We start with a nanobody modelled against primosomal replication protein N from Gammaproteobacteria, its three CDR loops resting on a helix and a neighbouring strand.

The nanobody's sequence is: EVQLLESGGGLVQPGGSLRLSCAASGFTYLLYEDSWVRQAPGKGPEWVSAIRWGGGYIDYADSVKGRFTISRDNSKNTLYLQMNSLRAEDTAVYYCAKAVYTGNSKKEYRGQGTLVTVSS

The target's sequence is: MIVSQENCLVLIGEVVRTPKQSTSPAGISHSQFSIDHKSIQNEAGMNRQAFVRIQVVATGDLSHLTRELIAGNVVKVTGFINRHESRNGNPLLALHAQQIEMIN

A model of the two together, with the target as the first chain:
């Protein structure tokens, strides 16, 4: 059985606070920050307000470019979603960035 | 499509100064890192300096620290390298580069270079 590889999310959001930098035991650089998305979407012919805060993870060389992001910056993140465990062990979704564009 | 054009090279005596410019045309919203790389005759490329899109992260090769200063003018979309206290060993073709990341791939734009000759 062939499993589809499609997993693409594009989201514009406002950076909540300065990204947190870290390095894995293998020496790979990571950056973590949250973005707040707010929009009005058409759903079944009706207007629906969408509010979501999602964690963004940037890895490798891209993570270094995120160091200068600050709260209030608006970015467009293109990437894939994956499970991320919280401190409580509950699964959360993270947006793994492949591309980040500065909107403001 | 981003295009880069260096200028400001020339002949200068040891101890002198030059300012290189790298004018970028085309536009990208992607997060980027700008850099200068030089190539002396008969040698491989040598990284010189880098500055990130926000201007807060700047780095230099040890061979040029204290003598060279990288900067950007965002209103002119232009990268600069101020070179002071020039030495013969600084003689090289200097290239500017812009690195961006798209789809987990690095894309690098590089100019044609500008020649700096430091000689009596």

Every structure and binding outcome here is computed rather than measured. Residues are numbered sequentially along each chain, without an antibody numbering scheme.

In the binder's CDR1, Y29 and L31 make backbone hydrogen bonds with target M102 and I100, respectively, while L30 lies against target Q99 and E101. In CDR2, R52 and W53 lean on the target's helix, and the backbone from G54 through Y57 hydrogen-bonds to target E68. In CDR3, Y101, T102 and G103 hydrogen-bond to target D61, Q99 and Q98, in that order. This design is our first baseline, meaning the best design so far, from which each mutant is made and against which it is judged.

We begin with W53L, and predicted affinity decreases sharply. The tryptophan hydrogen-bonds to the backbone of target L65 and covers target L65, E68, L69 and M102. Leucine is smaller and has no side-chain donor, which may explain why the mutant cannot be placed with confidence.

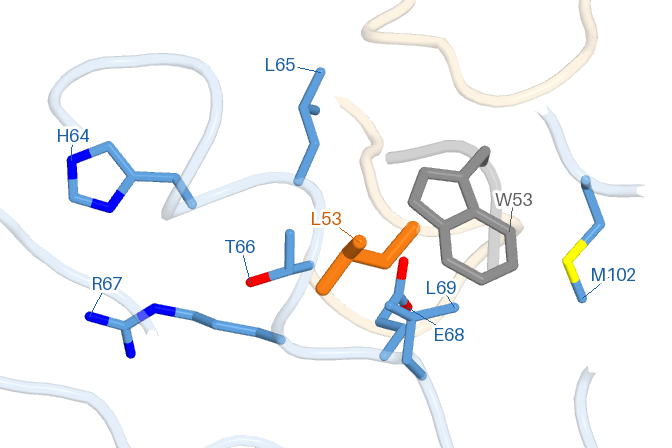
W53L is shown by target L65, E68, L69 and M102, with the old side chain gray, the new one orange and target residues blue. Here and below, any dashes link polar atoms that lie close in one sampled model; the text counts only contacts that most of the models share.

With L31M in CDR1, computed binding goes far down. The leucine sits against target L65 and I100. Methionine is also hydrophobic, and with no reliable pose for the mutant, the contacts do not explain the loss.

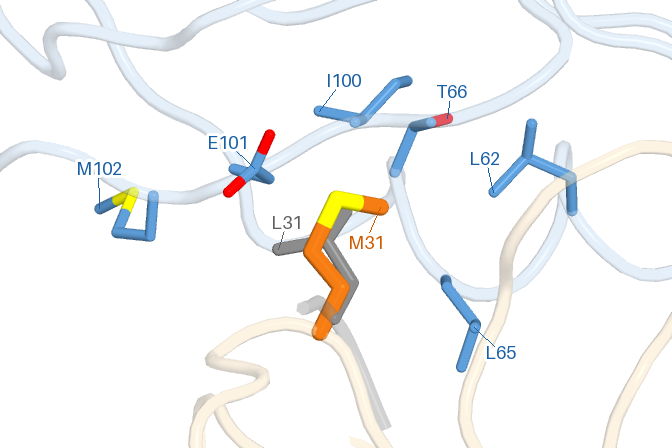
L31M appears among target L62, L65, T66 and I100.

The CDR3 mutant G103S is predicted to bind better. Serine keeps the backbone hydrogen bond with target Q98 and adds packing against that residue. Elsewhere, binder T102 settles against target Q99, while binder Y57 loses its backbone bond to target E68. The closer fit along the strand plausibly outweighs that loss, and G103S joins the baseline.

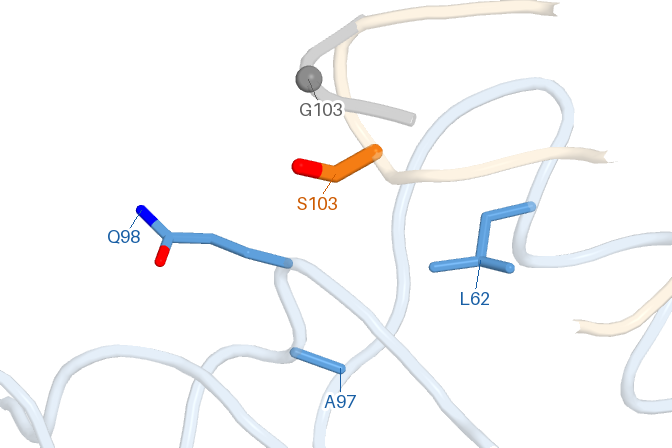
G103S is shown beside target A97 and Q98.

Pairing R52Y with S103D decreases predicted affinity greatly. The arginine touches target L65 and lies near the like charge of target R67, while the serine meets target Q98. Any relief from removing that repulsion appears insufficient, but no dependable pose emerges, and we cannot separate the two mutations.

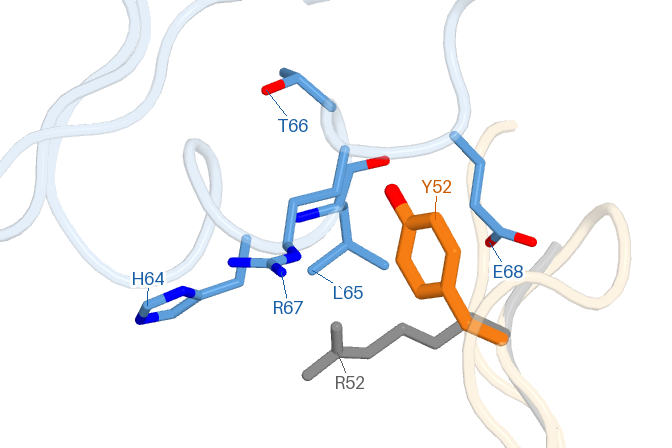
R52Y is shown near target H64, L65 and R67.

Next come Y32L and G55D, and computed binding goes down steeply. Binder Y32 only grazes target L65, whereas the G55 backbone bonds to target E68. An aspartate could repel that glutamate, though the mutant's placement is uncertain and Y32L may contribute.

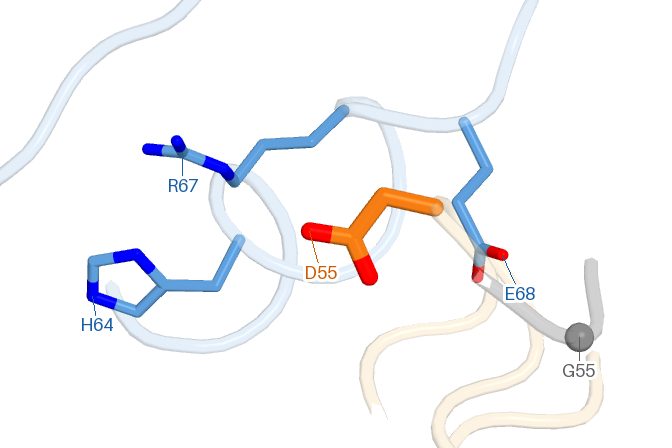
G55D appears with target H64, R67 and E68.

G54Y, on its own, is predicted to bind much worse. This glycine also offers its backbone to target E68, and with tyrosine there is no convincing pose. Glycine allows turns that other residues adopt poorly, so the ring may distort or crowd the loop.

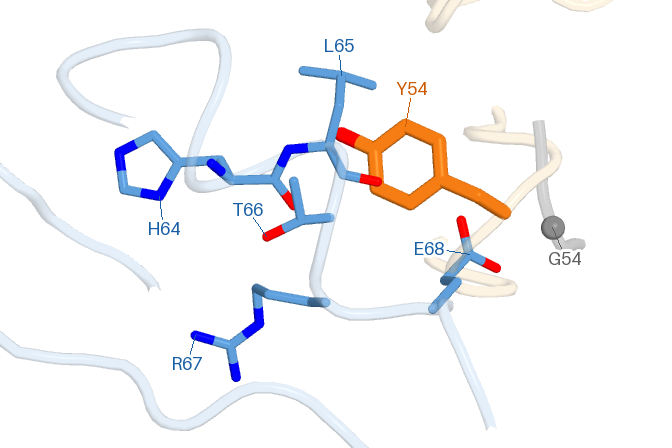
G54Y is drawn alongside target H64 through E68.

When we combine Y29K with L31M, predicted affinity increases. Binder K29 keeps the backbone bond with target M102 but gives up the tyrosine's packing on target E101. Binder M31 retains the baseline leucine's contacts with target L65, T66 and I100, and trades target M102 for L69. Remember that L31M alone fares badly in the starting design, so its effect seems to depend on context. That context now includes both K29 and S103, and we cannot assign the credit to one residue. Both new mutations enter the baseline.

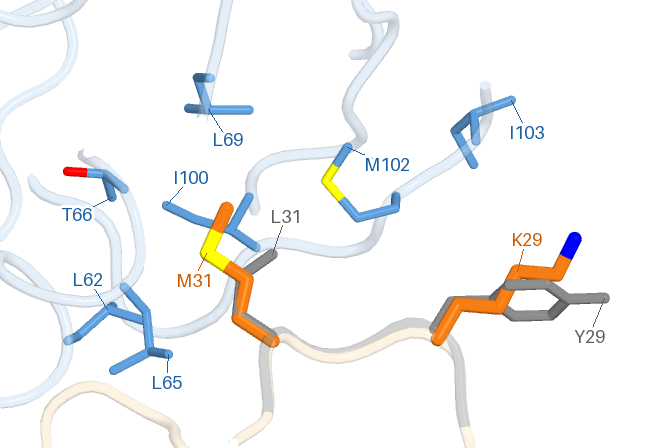
L31M and Y29K are shown with target L65, T66, L69, I100 and M102.

G54P sends computed binding far down. The glycine's backbone bonds to target E68, whereas proline has no amide hydrogen to donate and constrains the turn. Either feature could explain why the mutant finds no clear position.

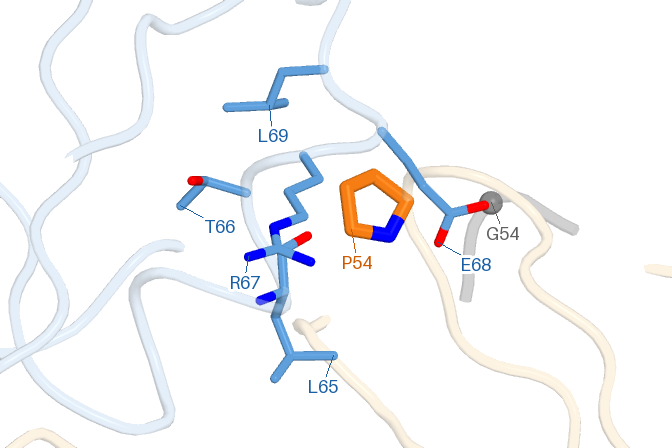
G54P appears near target R67, E68 and L69.

The double mutant R52L and G54I is predicted to bind far worse. It alters residues that meet target L65 and E68, respectively, and its own contacts are unresolved. A branched side chain may strain the glycine turn, although losing the arginine could matter too.

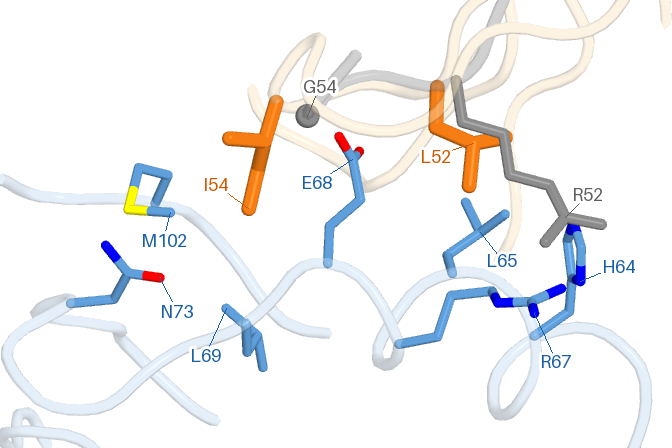
R52L and G54I are drawn with target H64, L65, R67 and E68.

Further along that loop, G56A increases predicted affinity. Alanine preserves the backbone bond to target E68 and also packs against it, while binder M31 gains a contact with target L62. There seems to be room here for a methyl group that adds contact without disrupting the turn. We carry G56A into the baseline.

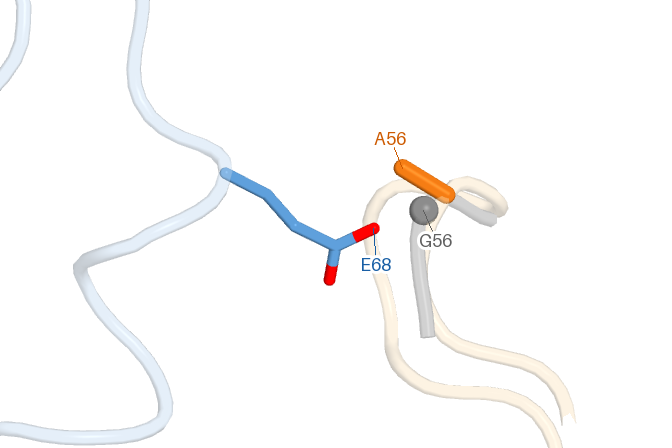
G56A is shown next to target E68.

With M31V and T102Y together, computed binding goes down a long way. The methionine reaches target L62, L65, T66, L69 and I100, and the threonine rests on target Q99. Valine may be too short, or tyrosine too bulky, but we have no trustworthy pose to distinguish these possibilities.

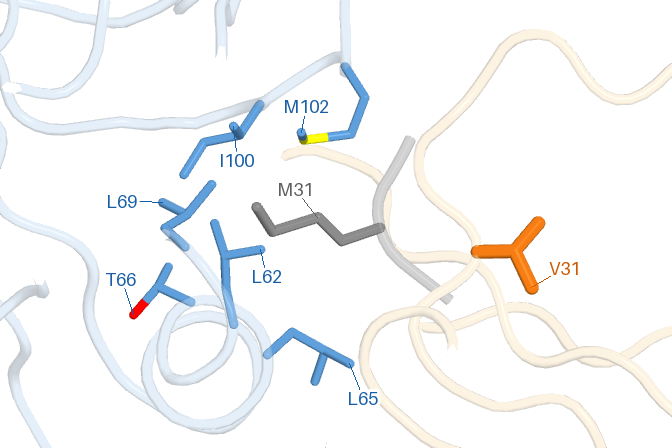
M31V appears among target L62, L65, T66, L69 and I100.

For G54R with Y101K, predicted affinity decreases markedly. In the baseline, G54 bonds to target E68 and Y101 lies against target D61 and L65. Positive charges might seem suited to those acidic neighbours, yet the mutant has no well-defined pose. Losing the glycine's flexibility or the ring's surface may cost more than charge can repay.

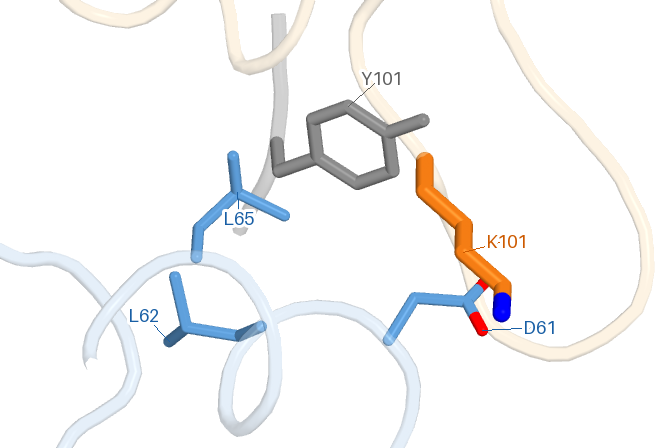
Y101K is shown with target D61, L62 and L65.

Now take W53I with G54N, which is predicted to bind much worse. The pair removes the tryptophan's broad packing and its bond to target L65, and replaces the glycine facing target E68. The new contacts are uncertain, but single mutations at each position suggest that either could be responsible.

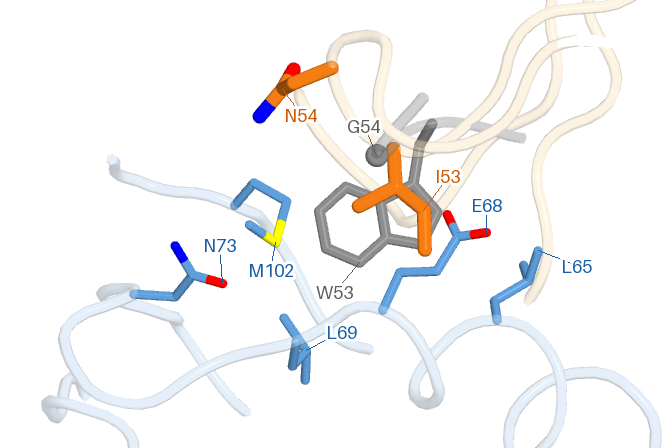
W53I and G54N appear by target L65, E68, L69 and M102.

Back in CDR1, L30W brings a large decrease in predicted affinity. Leucine lies across target Q99 and E101, while the mutant cannot be reliably positioned. The much larger indole may keep the loop from lying close to the strand.

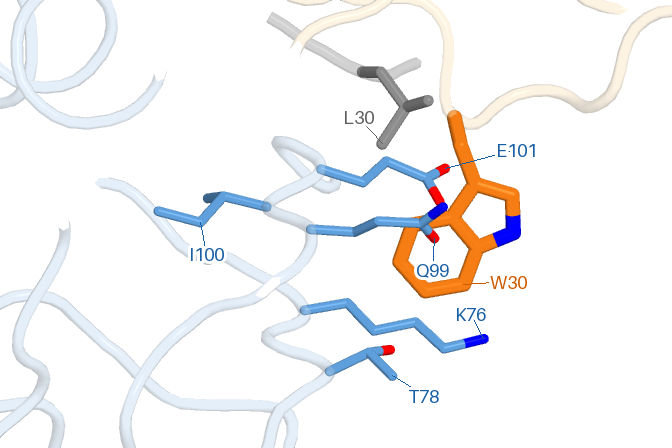
L30W is drawn with target K76, T78, Q99 and E101.

With Y101D, computed binding goes down heavily. The ring that touches target D61 and L65 becomes a short, negatively charged side chain. No credible pose results, possibly through lost packing and repulsion from target D61.

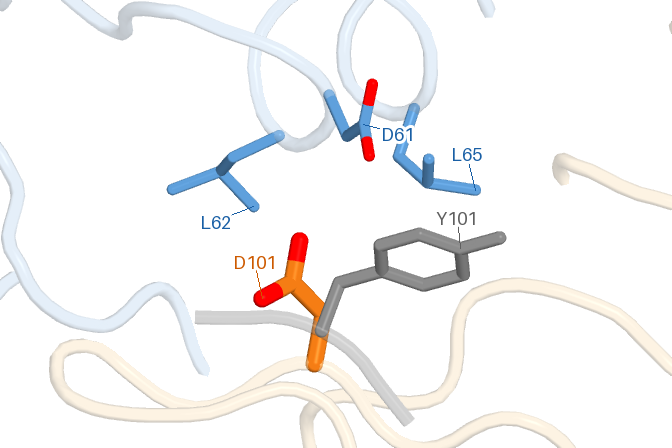
Y101D appears beside target D61, L62 and L65.

Next door, T102V is predicted to bind far worse. Threonine contacts target Q99, and valine has nearly the same shape, yet leaves the binder's placement in doubt. This suggests a role for the hydroxyl, though the baseline's packing contact alone does not explain it.

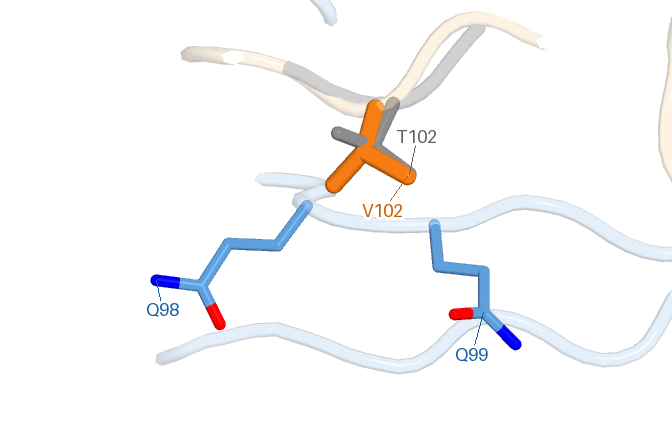
T102V is shown by target Q98 and Q99.

Y101E decreases predicted affinity sharply. Glutamate reaches further than aspartate, but still brings negative charge toward target D61 and offers no ring to target L65. Its pose is also unsettled, and lost aromatic packing would fit every substitution tried here.

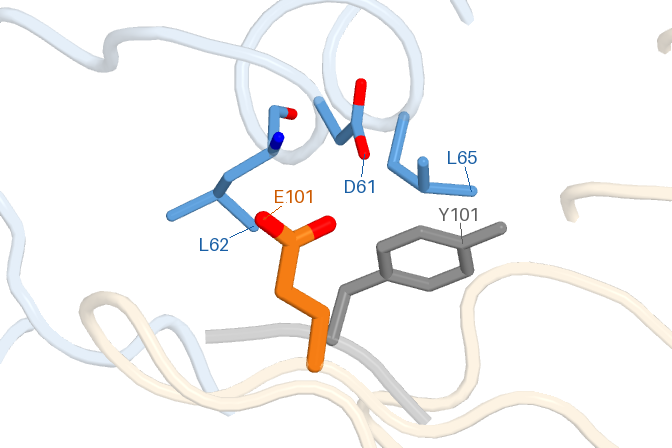
Y101E is drawn near target D61, L62 and L65.

Our best design therefore carries Y29K, L31M, G56A and G103S. It is predicted to bind far better than the start, with moderate confidence in the modelled interface.

Its sequence is: EVQLLESGGGLVQPGGSLRLSCAASGFTKLMYEDSWVRQAPGKGPEWVSAIRWGGAYIDYADSVKGRFTISRDNSKNTLYLQMNSLRAEDTAVYYCAKAVYTSNSKKEYRGQGTLVTVSS

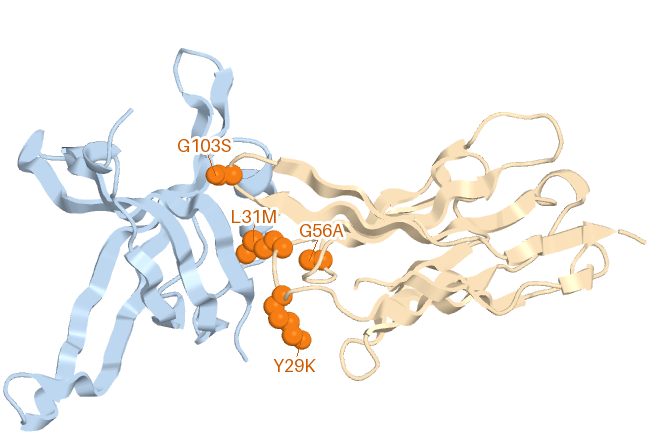
The whole complex has the target in pale blue and the binder in pale orange, with orange spheres for side chains that differ from the start.

So what does this target want from a binder? The predictions favor broad hydrophobic cover around target L65, supplied by binder W53, Y101 and M31, with methionine favored only in the company of K29 and S103. Binder R52 also touches this patch and, in the final model, bonds to the backbone of target H64. Around target E68, they favor backbone hydrogen bonds from a turn of small residues: glycine at binder 54 and probably 55, and alanine at 56, with Y57 packing alongside. Along the target's strand, they favor backbone bonds from binder K29 and S103, a moderately sized leucine at 30 and a small, polar threonine at 102.

The same predictions argue against shrinking binder W53, replacing G54, putting a bulky ring at 30, exchanging Y101 for a charged residue or removing the hydroxyl of T102. The changes they favor keep the main anchors in place and add modest packing around them.